Designing a minibinder for an HTH merR-type domain-containing protein

The target is an HTH merR-type domain-containing protein from Aquibium carbonis.

Target sequence: MRFVTTPVASQLTGLSTEKLREWTSRRALVPADVRPKGKGSPAKFSWQTVLILRIAALLRDQFKLELQAHKASFARLRRELHRKSFISLWGQRLSLSAEGWTLTEDSSPLPQDDILLVRLDPHLEILRDGFALADTLSGRSQLELFSLPNLHGAKHGAGTGEMAQARQRRSA

Starting binder: SGAAREARRIFDEETGGFSDEAREDLRQLLDHVVDNPVSERGVRYRASIIGSWYAKDPVLSDVLSRMADALAQHARERAAAAQ

Predicted structure:
Amino acid sequence: MRFVTTPVASQLTGLSTEKLREWTSRRALVPADVRPKGKGSPAKFSWQTVLILRIAALLRDQFKLELQAHKASFARLRRELHRKSFISLWGQRLSLSAEGWTLTEDSSPLPQDDILLVRLDPHLEILRDGFALADTLSGRSQLELFSLPNLHGAKHGAGTGEMAQARQRRSA
Amino acid sequence: SGAAREARRIFDEETGGFSDEAREDLRQLLDHVVDNPVSERGVRYRASIIGSWYAKDPVLSDVLSRMADALAQHARERAAAAQ
């Protein structure tokens, strides 16, 4: 799994650095994937976390939702996204109703209940481009950013490992 | 469906030229389309993304195109059965 740091996550989400810290740390609305551990150990964000932050910003700014009321729904969405590949999300939308939040195909019939729909593709294009650019600057292949949906904490590293190759990178 | 079986056969027998990373994304495309009510448009769109990432030469592009055609046929048959 590939990560970006706070400056890049701020750019990709459109959130100020202060708002990003607020939502990912102080309120823990959408926690960072790797918590900061002081100097030299910055917070790190997966594409799934950045996608959820983009959705949260949209919901607050365009629909005026009170985000804290939906903290459990954000956590559930996060778990679902971590079981999915980036490829599987293209052509899907997030449906928000009183019954809960679900991912559905763009072609699925609309339910009879009132819902909010968030199309994912525009966000996925931004993430694809943003994570690819960050990887290019680090010298990594774009294709590795989105392969294998569940390399939980990169066993490379059982250590050792640097992130990805030298398996670094859980502090465990 | 016969179309889903053909897509699986292409994946199993003809994707050896793809990298391991690409084959994993192809597997996830196959599994997602088989397990969910994905439209033909949704199949074509996902295949185009995979093609742009992995299928730079005519041999790989042909394999992907034929796998996508089989998945698209499966999607059409599923949609027709739902009417």
């Amino acid at each position: 799994m590939r990560f970006v740091t706070t400056p890049v996550a701020s750019q990709l989400t459109g959130l100020s650095t202060e708002k990003l810290r607020e939502w990912t740390s102080r309120r823990a609305l959408v926690p960072a994937d790797v918590r900061p551990k002081g100097k030299g150990s910055p917070a790190k964000f997966s594409w799934q976390t950045v996608l959820i932050l983009r959705i949260a910003a949209l919901l607050r700014d365009q629909f005026k939702l009170e985000l804290q009321a939906h903290k459990a729904s954000f956590a559930r969405l996060r778990r679902e996204l971590h079981r999915k590949s980036f490829i599987s999300l293209w052509g899907q939308r997030l449906s928000l109703s009183a019954e809960g939040w679900t991912l559905t195909e763009d072609s699925s019939p609309l339910p009879q209940d009132d819902i909010l729909l968030v199309r994912l593709d525009p966000h996925l294009e931004i993430l694809r481009d943003g994570f690819a650019l960050a990887d290019t600057l680090s010298g990594r292949s774009q294709l590795e950013l989105f392969s294998l949906p569940n390399l939980h904490g990169a066993k490379h590293g059982a250590g050792t490992g640097e992130m990805a190759q030298a398996r670094q990178r859980r502090s465990a | 469906s016969g179309a889903a079986r053909e897509a699986r056969r292409i994946f199993d027998e003809e994707t050896g030229g793809f990298s391991d990373e690409a084959r994993e994304d192809l597997r996830q495309l196959l599994d997602h389309v088989v397990d969910n009510p994905v439209s033909e448009r949704g199949v074509r769109y996902r295949a185009s993304i995979i093609g742009s990432w992995y299928a730079k030469d005519p041999v790989l592009s042909d394999v992907l195109s034929r796998m996508a055609d089989a998945l698209a046929q499966h999607a059409r048959e599923r949609a027709a059965a739902a009417q």

All structures and binding effects here come from computed models of the complex, and none is measured.

Where F11L/Q28E/H32F is made, this binder's predicted affinity slips. The mutations shrink an aromatic side chain in the binder's first helix and add an acid and a phenyl ring to its second. Neither this candidate nor the starting design settles reliably on the target, so contacts cannot explain the difference. The start remains the reference, the best design so far.

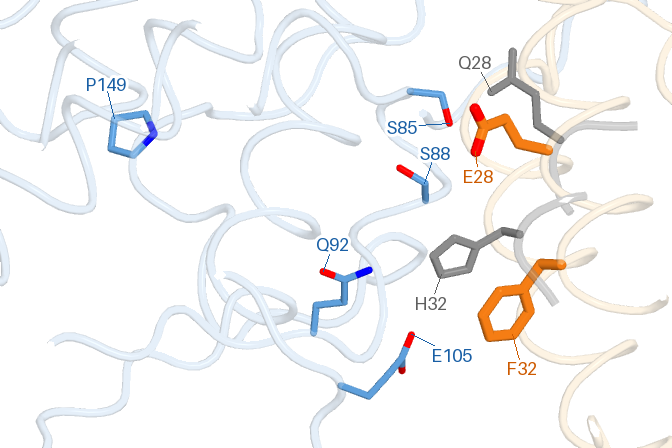
Q28E/H32F near target S85, S88 and E105, with old side chains in gray, new ones in orange and target residues in blue. In every panel, a dashed line is a polar contact in that particular model; the text counts only contacts that most of the models share.

What D25E/R46Y/Y54I produces, where the target is concerned, is weaker predicted binding. An acid in the binder's second helix grows longer, its third helix loses a positive charge, and a loop loses an aromatic ring. The placement is still too uncertain to say which matters, and the reference stands.

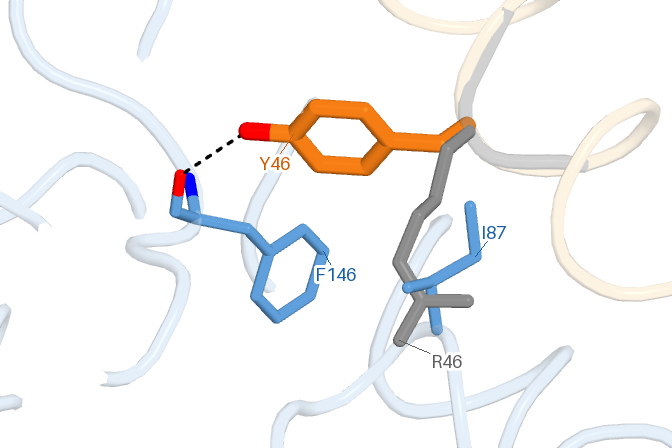
R46Y with target I87 and F146, the old binder laid onto the new pose.

If this binder is edited by G42A/I49K, it is expected to bind the target more strongly. A credible complex now appears. In the binder's third helix, K49 lies against target W90 and forms a salt bridge with target E125, while A42 just grazes target E105. Lysine suits this spot, with a hydrocarbon stem for the ring and a charged tip for the acid. Alanine also favors a helix more than glycine does, so either mutation could contribute. Both go into the new reference.

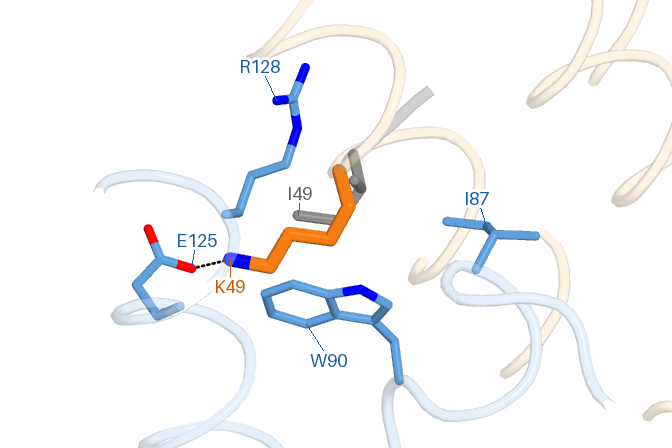
I49K among target I87, W90, E125 and R128.

Where D25I/L29I is made, modelled affinity falls sharply. Both positions are in the binder's second helix and touch target I87 only lightly in the reference. More hydrocarbon near an isoleucine sounds reasonable, but the candidate has no dependable binding position. Isoleucine branches close to the backbone and may fit poorly at one or both sites.

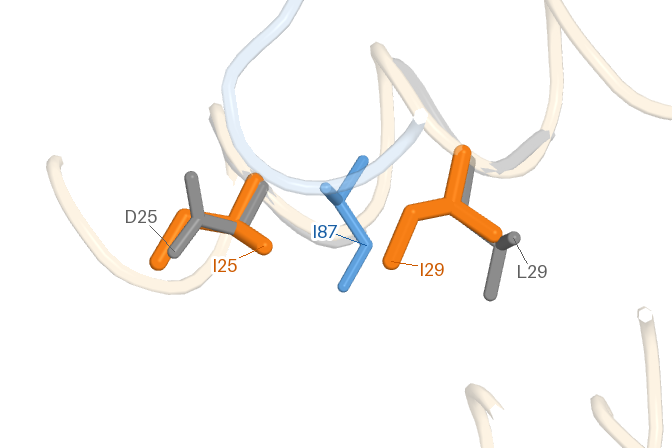
D25I/L29I beside target I87, the candidate laid onto the reference pose.

What R41H/Y45F/Y54W produces is weaker predicted binding. In the reference, binder R41 brushes target S107, Y45 rests on target W90, G91 and D121 and hydrogen bonds to D121, and Y54 hydrogen bonds to target R128. The candidate can no longer be placed with confidence. Losing both tyrosine hydroxyls is a plausible cause, though the arginine changes too.

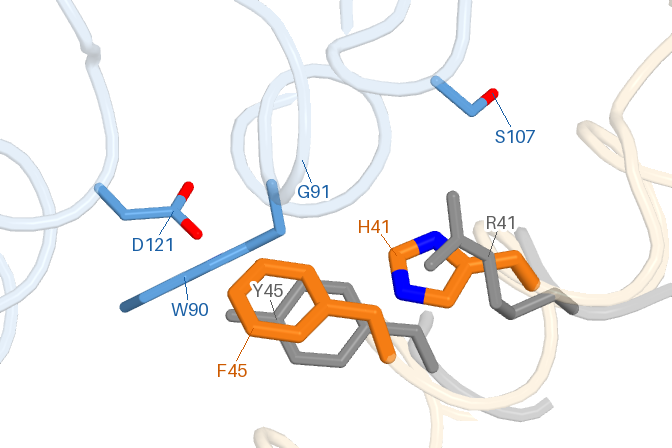
Y45F/R41H with target W90, G91, S107 and D121.

If the binder is edited by A55P, it is predicted to bind far more strongly. Position 55 sits in the loop after the third helix and makes no lasting contact with the target as either residue. Yet the binder repositions: its E21 and D25 both form salt bridges with target R128, and D25 settles against target I87, while R46 gives up its packing against target S88. Proline restricts the backbone, so it may hold the loop in a shape that presents the helices better. A55P joins the reference.

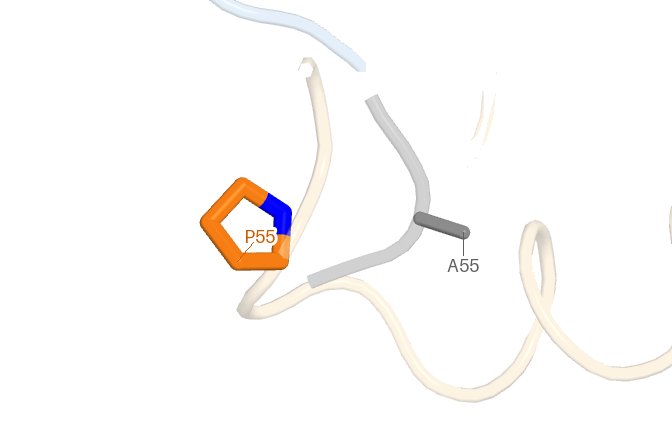
A55P, the old binder laid onto the new pose, with no target residue close enough to draw.

Where W53F/Y54F is made, predicted affinity drops steeply. Binder W53, in the third helix, spans target I87, W90 and R128. The smaller phenylalanine keeps W90 and R128 but no longer reaches I87, and F54 loses the tyrosine's faint contact with R128. As the binder moves, its R46 trades packing against target W90 for S88. The broad tryptophan ring probably fills this space better, although the two mutations cannot be separated.

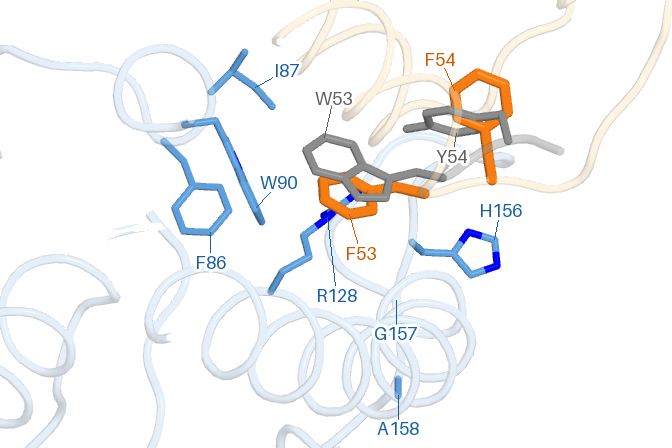
W53F/Y54F near target F86, I87, W90 and R128.

What D25Y produces is essentially unaltered binding in the prediction. The binder's aspartate touches target I87 and pairs with R128. Tyrosine gives up that salt bridge but covers target F86 as well as I87, and a change in seating brings binder L29 against I87 and R46 against target S88. The added packing seems to offset the lost charge pair. The reference keeps D25.

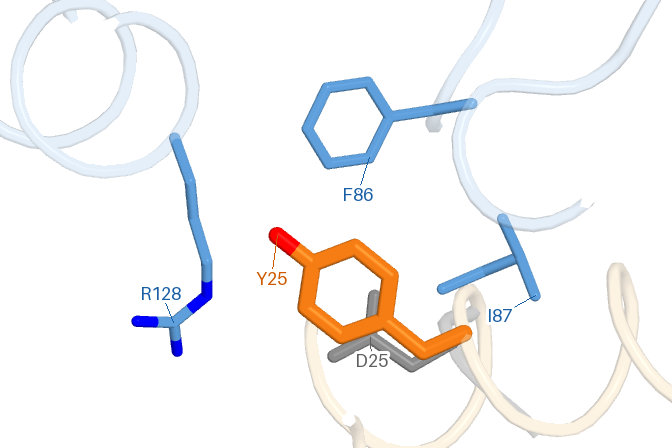
D25Y with target F86, I87 and R128, the old binder laid onto the new pose.

If the binder is edited by F18L/I50Y, it is expected to bind far less strongly. Binder I50, in the third helix, rests against target I87, whereas F18 is a loop residue with no consistent target contact. The candidate loses its well-defined placement. Tyrosine may be too bulky beside I87, or F18 may help support the binder's own fold.

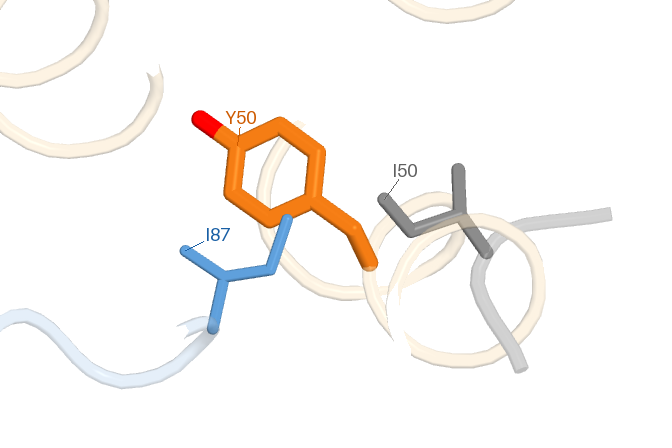
I50Y next to target I87.

Where R41N/R46E/L60R is made, computed affinity plunges. Binder R46 has a great deal to do in the reference: it hydrogen bonds to the target backbone at I87, S88 and W90, lies along I87 and W90, and forms a salt bridge with target E105. Glutamate cannot donate those bonds and would repel E105. That is a likely reason no reliable complex emerges, but the candidate also replaces R41, which leans on target S107, and puts a charge at L60, a fourth-helix position that does not engage the target.

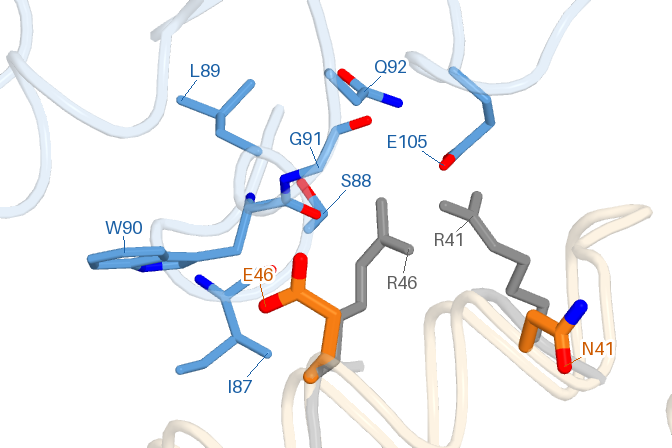
R46E/R41N near target I87, S88, W90 and E105, the candidate laid onto the reference pose.

What G17R/R41M/R46E produces is much weaker predicted binding. Binder G17 is a loop residue outside the interface, while R41 and R46 are the same contacting arginines as before. Again the binder finds no convincing position. The repeat strengthens the suspicion about R46E, although both candidates also remove R41 from beside target S107.

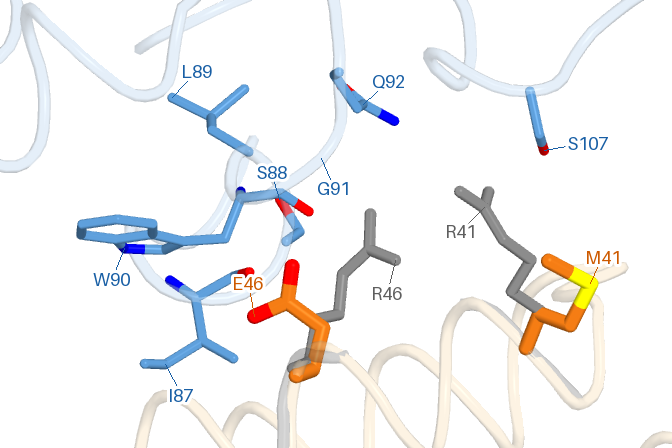
R46E/R41M near target I87, S88, W90 and S107, the candidate laid onto the reference pose.

If the binder is edited by Q28E, it is predicted to bind much less strongly. Binder Q28, in the second helix, nestles against target S85 and I87 and hydrogen bonds to the backbone of F86 and I87. Glutamate keeps the packing and the I87 bond but loses the bond to F86, and binder D25 slides off I87. The two side chains are almost the same shape, so chemistry is the likely cause: glutamine's amide can both donate and accept hydrogen bonds, while a charged carboxylate only accepts and is costly to bury.

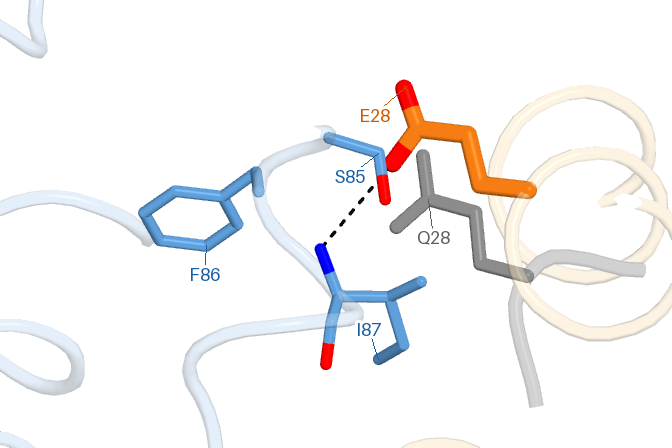
Q28E against target S85, F86 and I87.

Where Y54H/D57S is made, predicted affinity falls a long way. The direct contacts hardly change, since histidine skims target R128 much as tyrosine does and binder position 57 stays clear of the target. However, the binder moves and its E21 loses the salt bridge with R128. Both mutations are in the loop containing P55, which again suggests that this loop influences how the helices sit.

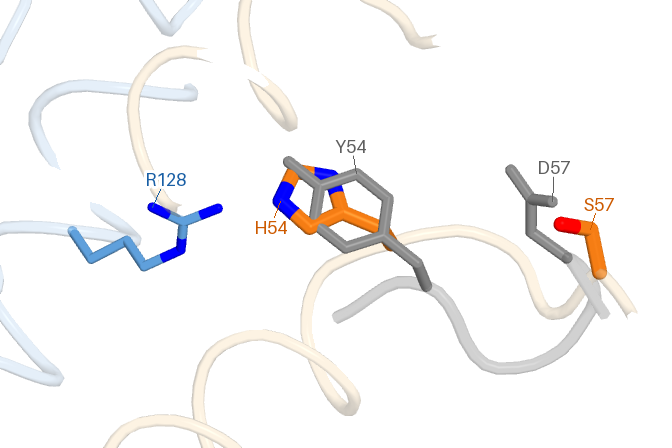
Y54H/D57S with target R128, the old binder laid onto the new pose.

What F18Q/D25K produces is far weaker binding in the model. Binder K25 still touches target I87, but it puts a positive charge where aspartate paired with target R128. The binder reorients, also losing the bridge from E21 to R128 and the bond from Q28 to the target's F86 backbone. Since tyrosine is tolerated at 25, repulsion is a more plausible explanation than the missing acid alone. F18Q makes no direct contact but could contribute through the fold.

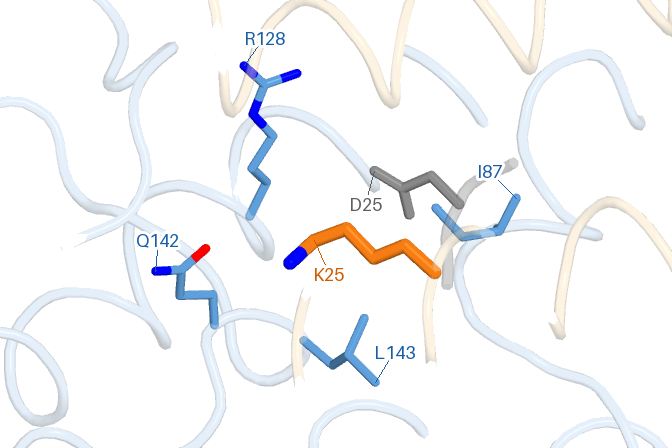
D25K near target I87 and R128.

If the binder is edited by R5E/D25Y/H32F, it is expected to bind more strongly. The binder adjusts its position, and Y25 now lies against target F86, I87, R128 and F146, with a hydrogen bond to R128 in place of the old salt bridge. F32 rests on target S88 as histidine did, and E5, in the first helix, stays out of contact. Tyrosine suits this mix of nonpolar side chains and arginine, but D25Y alone is about neutral, so the gain appears to need one or both companions. All three enter the reference.

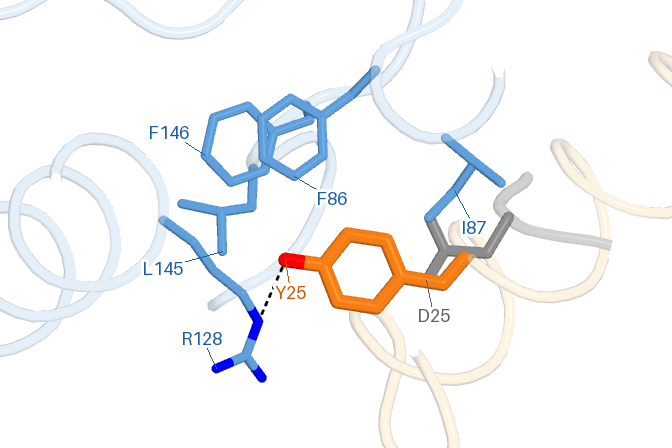
D25Y among target F86, I87, R128, L145 and F146.

Where Y45F/R46E/I50V is made, modelled affinity drops sharply. All three are contact positions on the binder's third helix. The candidate removes the hydroxyl that bonds to target D121, reverses the charge facing target E105 and trims the side chain against target I87. No trustworthy complex remains. This fits the other R46E results, though any of the three could be costly.

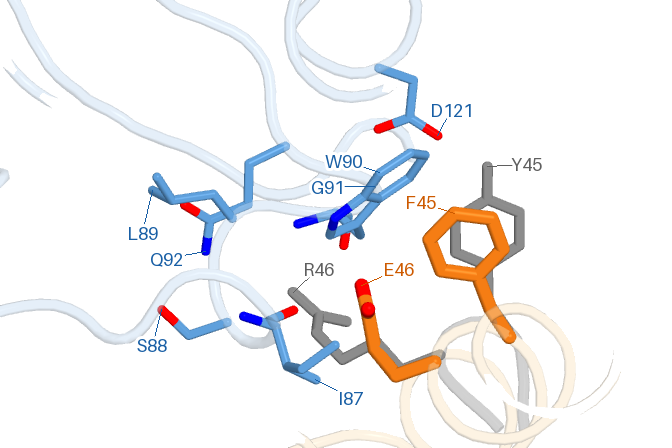
R46E/Y45F near target I87, S88, W90 and D121, the candidate laid onto the reference pose.

What L60F/D62A/A81R produces is about the same predicted binding. None of these positions in the binder's fourth helix engages the target in the reference. After some repositioning, F60 reaches target A158, while A62 and R81 remain out of contact. The extra contact brings no clear net benefit, and these mutations are not kept.

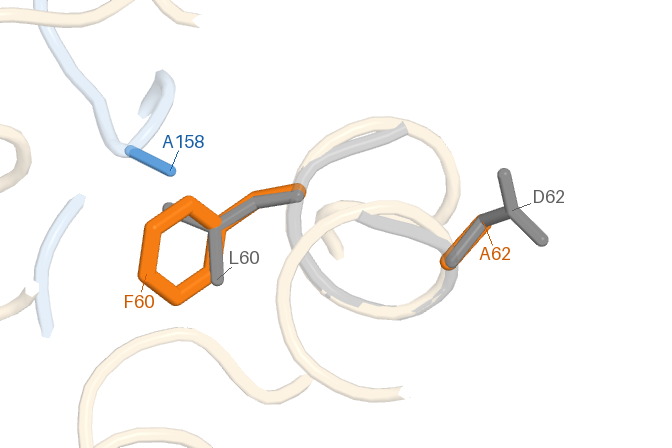
L60F/D62A with target A158, the old binder laid onto the new pose.

The best design overall is therefore R5E/D25Y/H32F/G42A/I49K/A55P. It is predicted to bind far better than the start, with a confidently modelled interface.

Final binder: SGAAEEARRIFDEETGGFSDEAREYLRQLLDFVVDNPVSERAVRYRASKIGSWYPKDPVLSDVLSRMADALAQHARERAAAAQ

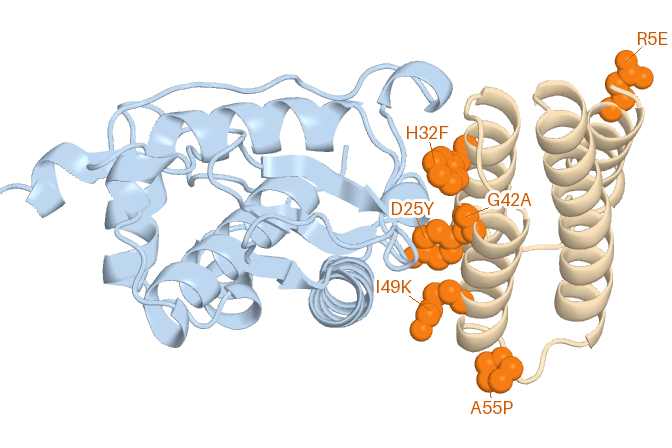
The final complex, with the target in pale blue, the binder in pale orange and side chains that differ from the start as orange spheres.

The predictions favor a binder whose second and third helices gather around target I87 and W90, with polar groups matched to the nearby backbone and charges. On the second helix, that means an acid at 21 for target R128, and a glutamine at 28 for the backbone of F86 and I87. Position 25 accepts aspartate or tyrosine, with tyrosine favored when E5 and F32 accompany it, and F32 sits against target S88.

On the third helix, the favored pattern is a tyrosine at 45 to bond with target D121, an arginine at 46 for the target backbone and E105, and a lysine at 49 to lie along W90 and reach E125. Isoleucine at 50 and the large tryptophan ring at 53 complete the packing around I87. Alanine at 42 and proline at 55 are retained, the proline giving a large predicted gain without touching the target.

The clearest thing to avoid is glutamate at 28. The predictions also disfavor an acid at 46, a positive charge at 25, a smaller ring at 53, and replacing F18, R41, Y45, I50 or Y54, though each of these was tested only alongside other mutations.